Editing a nanobody against limonene-1,2-epoxide hydrolase

The target was limonene-1,2-epoxide hydrolase from Pseudomonadota.

Target sequence: MSESGVRPEMTTNIQKVEAFVAAWNEGNAAHIIAAFAPDAIYHNIPMPAVEGKDQIAGTIQGLLAAMTEIDWRIMAIAQAGDGSVLTERVDAFVMGGQRISLPVMGIFEFRDGSIRRWADYFDLESYQRQLAGTTAAE

Starting nanobody, numbered sequentially along the chain like the target: EVQLQASGGGLVQAGGSLRLSCAASRSLSNFLIMGWYRQAPGKQRELVASINSKGSTNYPDSVKGRFAISRDNAENTVYLQMNSLKPEDTAVYYCNTADWQARLFWGQGTQVTVSS

Structure prediction before any mutation:
Amino acid sequence: MSESGVRPEMTTNIQKVEAFVAAWNEGNAAHIIAAFAPDAIYHNIPMPAVEGKDQIAGTIQGLLAAMTEIDWRIMAIAQAGDGSVLTERVDAFVMGGQRISLPVMGIFEFRDGSIRRWADYFDLESYQRQLAGTTAAE
Amino acid sequence: EVQLQASGGGLVQAGGSLRLSCAASRSLSNFLIMGWYRQAPGKQRELVASINSKGSTNYPDSVKGRFAISRDNAENTVYLQMNSLKPEDTAVYYCNTADWQARLFWGQGTQVTVSS
């Protein structure tokens, strides 16, 4: 773990995660993809993991092409002793004409200033119900 | 492992009609929602129609009343009927779907060009 003595141009891992979430809110695929290490893992835990920066890039581009009105909000953020960053978030966006609001717990593991692993934990059934919408709510 | 193949694009005069098809490699019962998006040069991709597993549809105001999404379970195909086409409908059209795990799959685009 780094000693204290931050220079003006150093960015903490917490600050990197805040910028990463901001890049999602801006729909900035290039900045999101650039944050990953070449061998990174992106894992929405209810789904299979995506391994490697090239595969992650395809996934991010596909998600951003389907999502609008992205408003991911960090509710709590902390750094663990190994430098990992933990977030409690509410990830809101529109997809398929459906407004989604999904509570998420996420972990960002770092190596050499890049995200080595990003895992998000959330209620898949809630996400499914929101995506399906309701015909009765006219 | 879901494959989607979009087809039916082409050149049409304003006021004309086209029907796009999106053939899925799996039964449509595997999908929570299916949609059509379009992307014009220099613009972001936008939703033009969606249909959920219950048959409920959604359209933005720019196409409402002119476009209709439907599905044929026997052919594993989702259609986009586009009527009263305008030059501003010119774009590459893409289909996508989300399965029961909310995983997204995209098809290749099909070009629609509406001439004045």

Every structure and outcome described here is a prediction, and none rests on a binding measurement.

Variant 1. The edit S50K put a long, positively charged side chain into the binder's CDR2, where S50 had rested against target G96 and hydrogen-bonded to its backbone. The variant came out far behind the starting design in the prediction. It could not be placed reliably on the target, so its contacts were unknown. Glycine leaves its backbone exposed to a close approach, and a site that suited a small hydroxyl probably had little room for lysine.

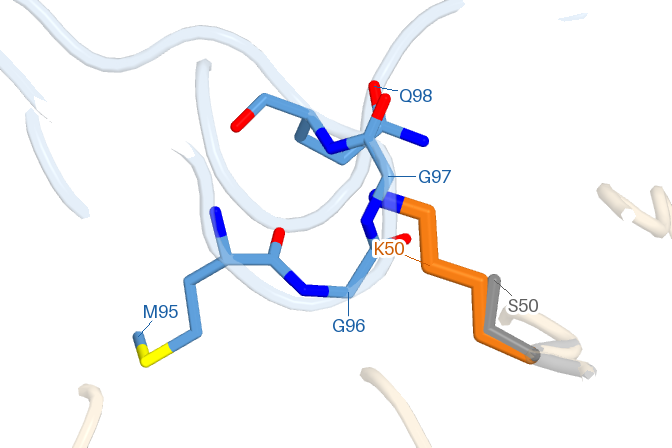
Binder edit S50K overlaid on the earlier design's pose near target M95, G96, G97 and Q98, with the old side chain gray, the new one orange and target residues blue. Here and below, any dashes link polar atoms that lie close in one sampled model; some don't hold up in repeat predictions, and the text doesn't count them.

Variant 2. Also in CDR2, N52Y replaced an asparagine that lay against target A132 and formed a hydrogen bond with its backbone. This design ranked far worse than the start, which remained the current lead. No dependable binding arrangement emerged. A tyrosine ring is much larger than an amide and holds its polar group farther out, so it may have been unable to reproduce the bond at the end of this target helix.

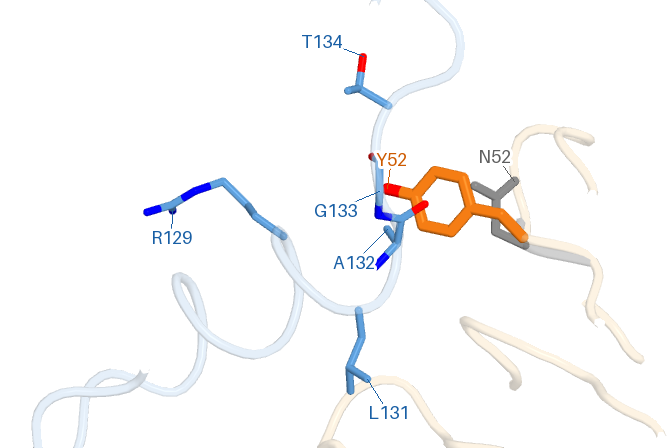
Binder edit N52Y superimposed on the earlier design's pose, with target R129, L131, A132, G133 and T134.

Variant 3. In the binder's CDR1, I33 sat against target G96, and I33L moved the branch in its side chain farther from the backbone. The modelled interaction got stronger, and the variant became the current lead. L33 made only glancing contact with target M95, G96 and L131, so the contacts alone did not explain the gain. Leucine's shape may have fitted more easily among these largely nonpolar neighbors.

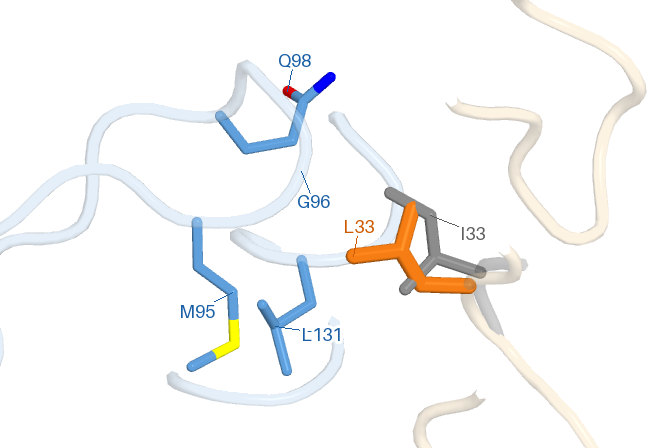
Position 33 of the binder in I33L, beside target M95, G96, Q98 and L131.

Variant 4. The edit S53M lengthened a CDR2 side chain where serine had only grazed target A132. Predicted affinity was much higher, and M53 joined L33 in the current lead. The methionine lay against A132, and the backbones of the two residues formed a hydrogen bond. Elsewhere, binder L33 settled against target M95 and Q98, and binder K54 against target T134. Since a backbone bond does not use the side chain, methionine probably helped by adding nonpolar contact and seating the whole loop more closely.

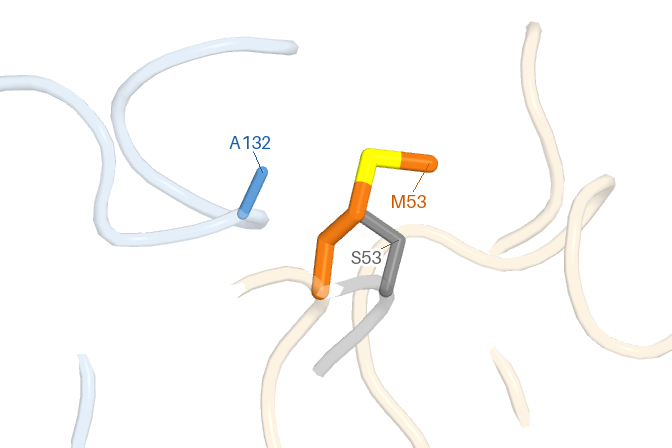
Binder edit S53M next to target A132.

Variant 5. R103 in the binder's CDR3 rested against target M47, and R103N exchanged it for a shorter, neutral residue. The variant ranked far worse than the current lead. N103 only skimmed M47, while over in CDR2 the backbone bond of M53 and the contact between K54 and target T134 disappeared. Arginine's long hydrocarbon stem can lie along a methionine, and losing that support may have shifted the binder as a whole.

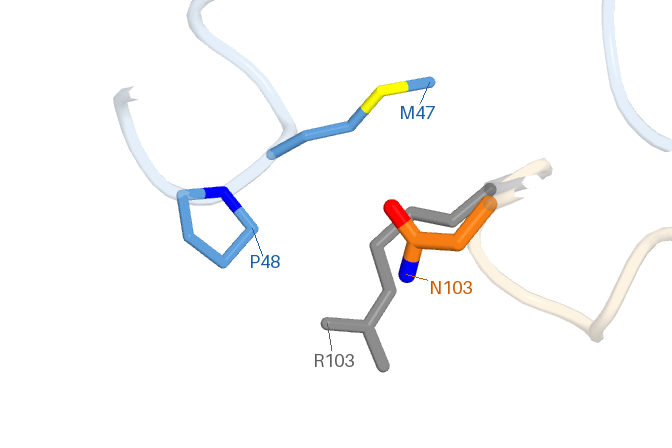
Binder edit R103N with target M47 and P48.

Variant 6. Next to it in CDR3, L104T substituted a smaller, partly polar residue for a leucine that touched target L63 and M95. The modelled interaction got much weaker, and the edit was dropped. T104 kept M95 but lost L63. The binder also gave up the M53 backbone bond and the contacts of L33 with target Q98 and K54 with target T134. Threonine was probably too short and too polar to span this hydrophobic patch.

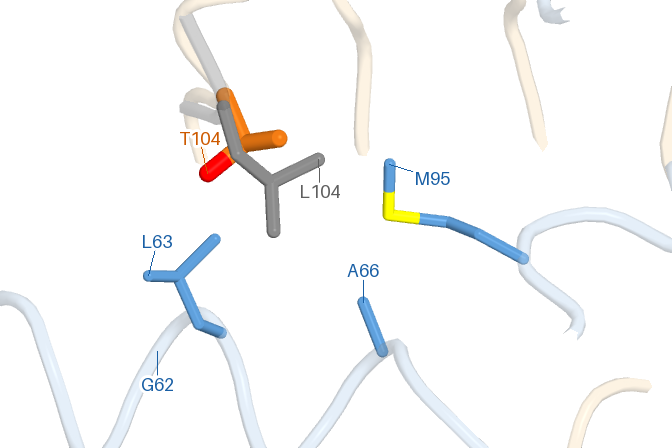
Binder edit L104T among target G62, L63, A66 and M95.

Variant 7. The edit L32D introduced a negative charge into CDR1, where the binder's leucine lay along target helix residues Q128, L131 and A132. It came out behind in the prediction and was not kept. Of those partners, D32 retained only A132. Aspartate covers less surface than leucine and is costly to remove from water, which likely made it a poor match for this mostly nonpolar face.

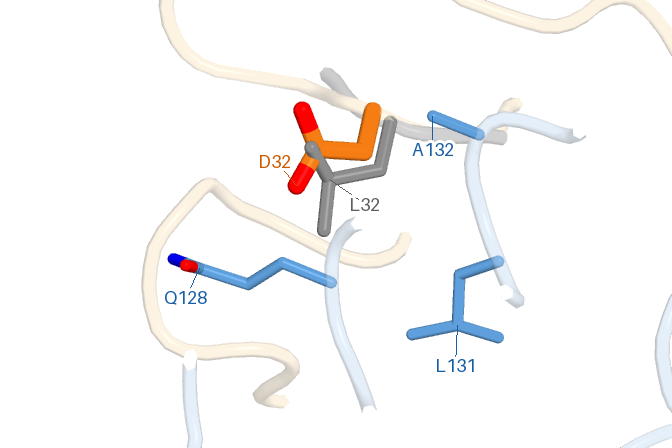
Binder edit L32D alongside target Q128, L131 and A132.

Variant 8. K54E reversed the charge of a binder CDR2 residue that touched G133 and T134 in a target loop. This variant ranked better, and E54 was carried forward with L33 and M53. The glutamate stayed against T134 but no longer lay against G133, and no salt bridge appeared, so the contacts offered no clear explanation. A broader electrostatic effect was possible but unproven.

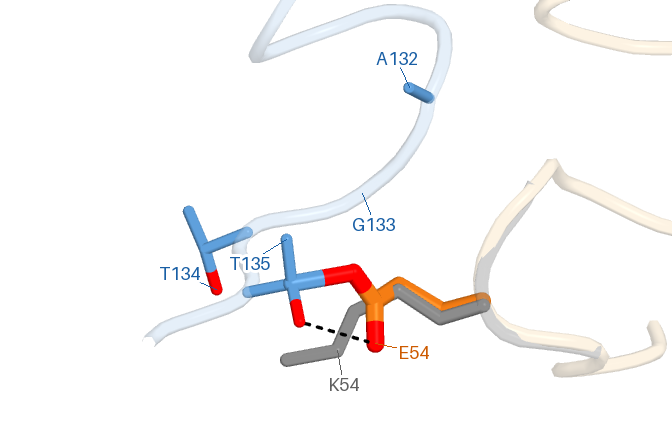
Binder edit K54E near target A132, G133, T134 and T135.

Variant 9. By this point, L33 in the binder's CDR1 touched target M95, G96 and Q98, and L33V shortened it by one carbon. Predicted affinity was far lower, so leucine stayed. V33 lay against target L131 instead, and binder framework residue Y37 lost its hydrogen bond to the G96 backbone. Valine and the original isoleucine both branch right beside the backbone, and both trailed leucine. The site therefore seemed to reward leucine's particular shape and reach, beyond simple hydrophobicity.

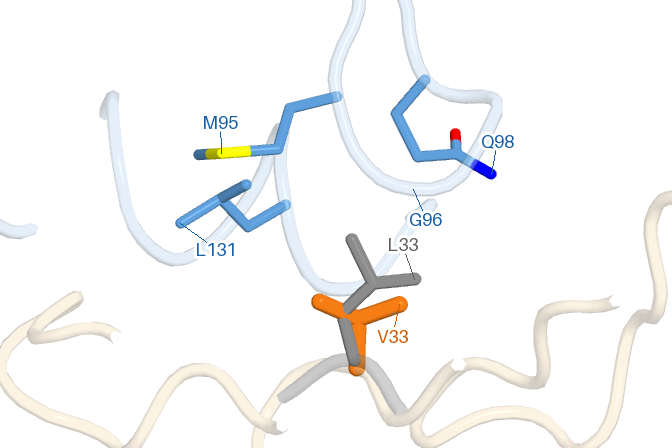
Binder edit L33V with target M95, G96, Q98 and L131.

Variant 10. The edit N52S placed a smaller polar residue in CDR2, where binder N52 still touched target A132 and bonded to its backbone. The variant fell far behind the current lead in the prediction, and its position on the target was too uncertain to interpret. Serine can form hydrogen bonds but may have been too short to make this one. With tyrosine also faring badly, the position appeared to need asparagine's length and amide geometry.

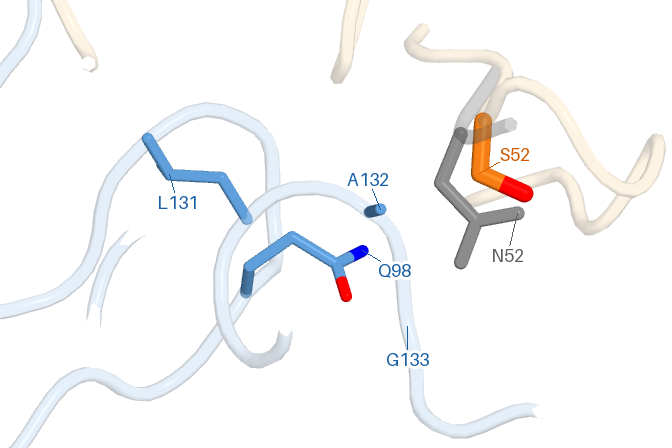
Binder edit N52S laid over the earlier design's pose, with target Q98, L131, A132 and G133.

Variant 11. L104S reduced the binder's CDR3 leucine, which lay against target L63 and M95, to a small side chain bearing a hydroxyl. The design ranked far worse and was set aside. The prediction gave no trustworthy complex from which to read contacts. Serine offers even less nonpolar surface than threonine, and the two results together suggested that this patch needed a sizeable hydrophobic partner.

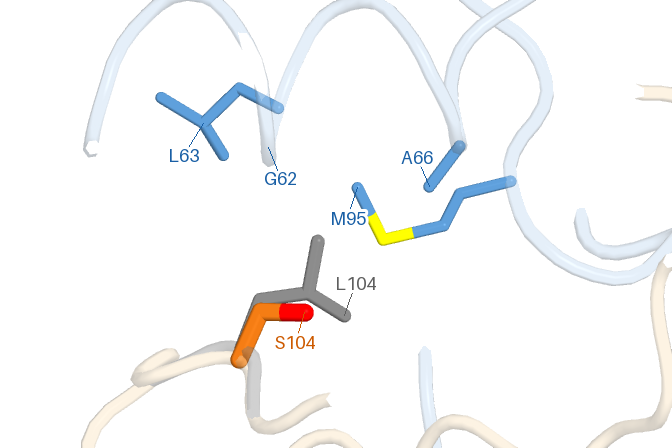
Binder edit L104S overlaid on the earlier design's pose, among target G62, L63, A66 and M95.

Variant 12. In the current lead, CDR3 residue Q101 made only faint contact with target M47, L124 and Q128, and Q101H replaced its flexible amide with a ring. The modelled interaction became much weaker, so glutamine was retained. H101 brushed the same residues as well as target P46, while binder L32 lost its contact with target A132. These small changes did not account for so large a drop, though the stiffer side chain may have altered how CDR3 sat.

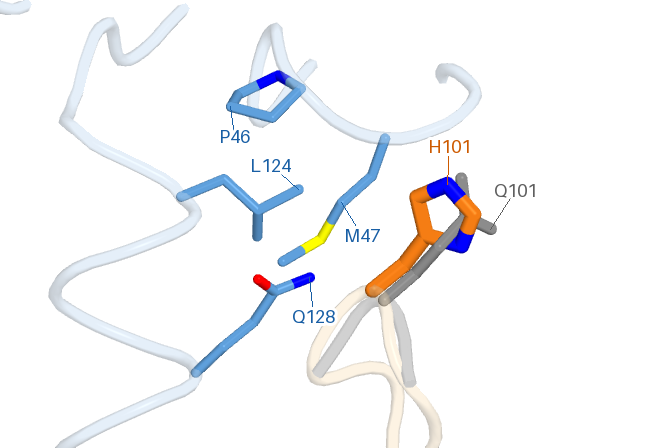
Binder edit Q101H with target P46, M47, L124 and Q128.

Variant 13. The edit A98N enlarged a binder CDR3 residue that had been just within reach of target L131. The variant came out ahead in the prediction and became the current lead, adding N98 to L33, M53 and E54. The asparagine made fuller contact with L131, although binder L104 lost its contact with target M95. No new hydrogen bond to the target appeared, so the benefit may have come from filling a small gap with a side chain of suitable shape.

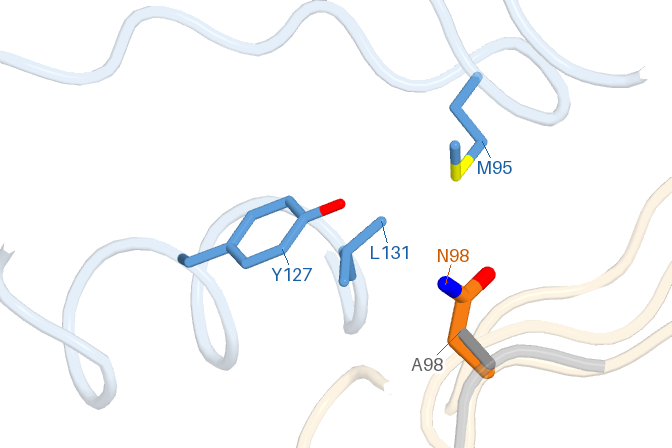
Binder edit A98N beside target M95, Y127 and L131.

Variant 14. N98I made the same binder position hydrophobic, replacing the asparagine that rested on target L131. Predicted affinity was lower, and N98 stayed. I98 touched both M95 and L131 on the target, but binder L32 and N52 no longer lay against target A132, and binder L33 lost target M95. The branched side chain probably gained its own contact by displacing its neighbors, showing how a locally attractive edit can cost more elsewhere.

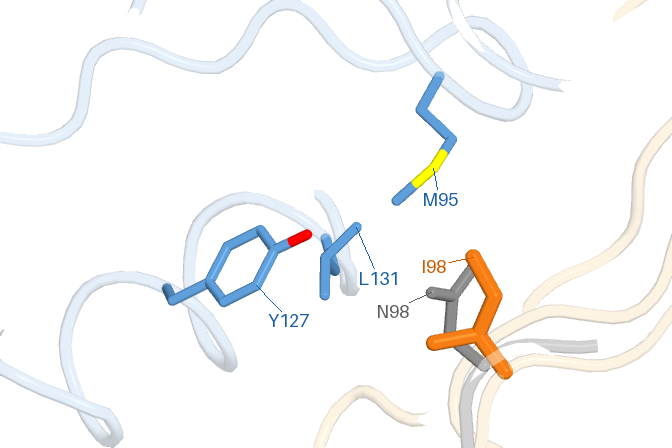
Binder edit N98I near target M95, Y127 and L131.

Variant 15. The edit S50Y kept a hydroxyl in CDR2 but moved it onto an aromatic ring, where binder S50 touched target G96 and bonded to its backbone. This variant ranked far worse than the current lead and was not adopted. It had no reliable placement on the target. Lysine and tyrosine differ greatly in chemistry but are both much larger than serine, so crowding against the G96 loop was the simplest inference.

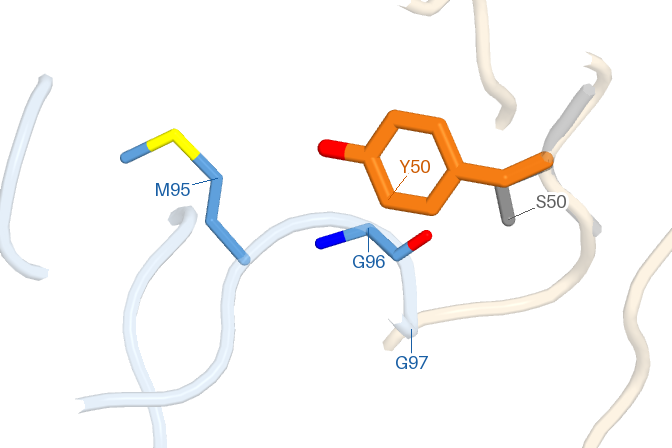
Binder edit S50Y superimposed on the earlier design's pose, with target M95, G96 and G97.

The best design overall was variant 13, which carried I33L, S53M, K54E and A98N. It ranked far better than the starting nanobody, and its interface was predicted with confidence.

Final sequence: EVQLQASGGGLVQAGGSLRLSCAASRSLSNFLLMGWYRQAPGKQRELVASINMEGSTNYPDSVKGRFAISRDNAENTVYLQMNSLKPEDTAVYYCNTNDWQARLFWGQGTQVTVSS

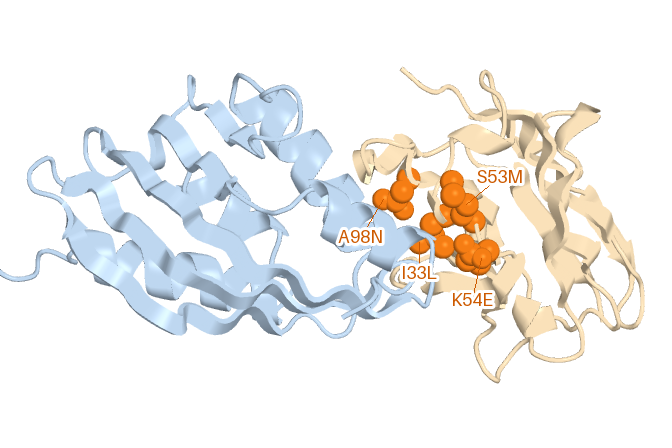
The whole final complex, with the target pale blue, the binder pale orange and the side chains that differ from the start shown as orange spheres.

Against this target, the predictions favored a binder that combined backbone hydrogen bonds with closely fitted nonpolar contact. Around target M95 to Q98, they favored leucine at binder position 33 and a small serine at 50, which joined Y37 in bonding to the G96 backbone. Along target Q128 to A132, they favored hydrophobic L32 and M53, asparagine at 52 for its bond to A132, and a modest asparagine at 98 against L131. Just beyond that helix, glutamate was preferred to lysine at binder position 54.

In CDR3, the predictions also favored keeping flexible Q101, long R103 against target M47, and hydrophobic L104, which ended up against target L63 and A66. Binder W100 bonded through its backbone to target Q128, and W106 lay on target G62, A65 and A66, but neither these tryptophans nor Y37 was varied. The changes to avoid, as predicted, were bulk at binder position 50, a larger or smaller residue at 52, branching beside the backbone at 33 or 98, a ring at 101, and short polar or charged side chains at 32, 103 and 104.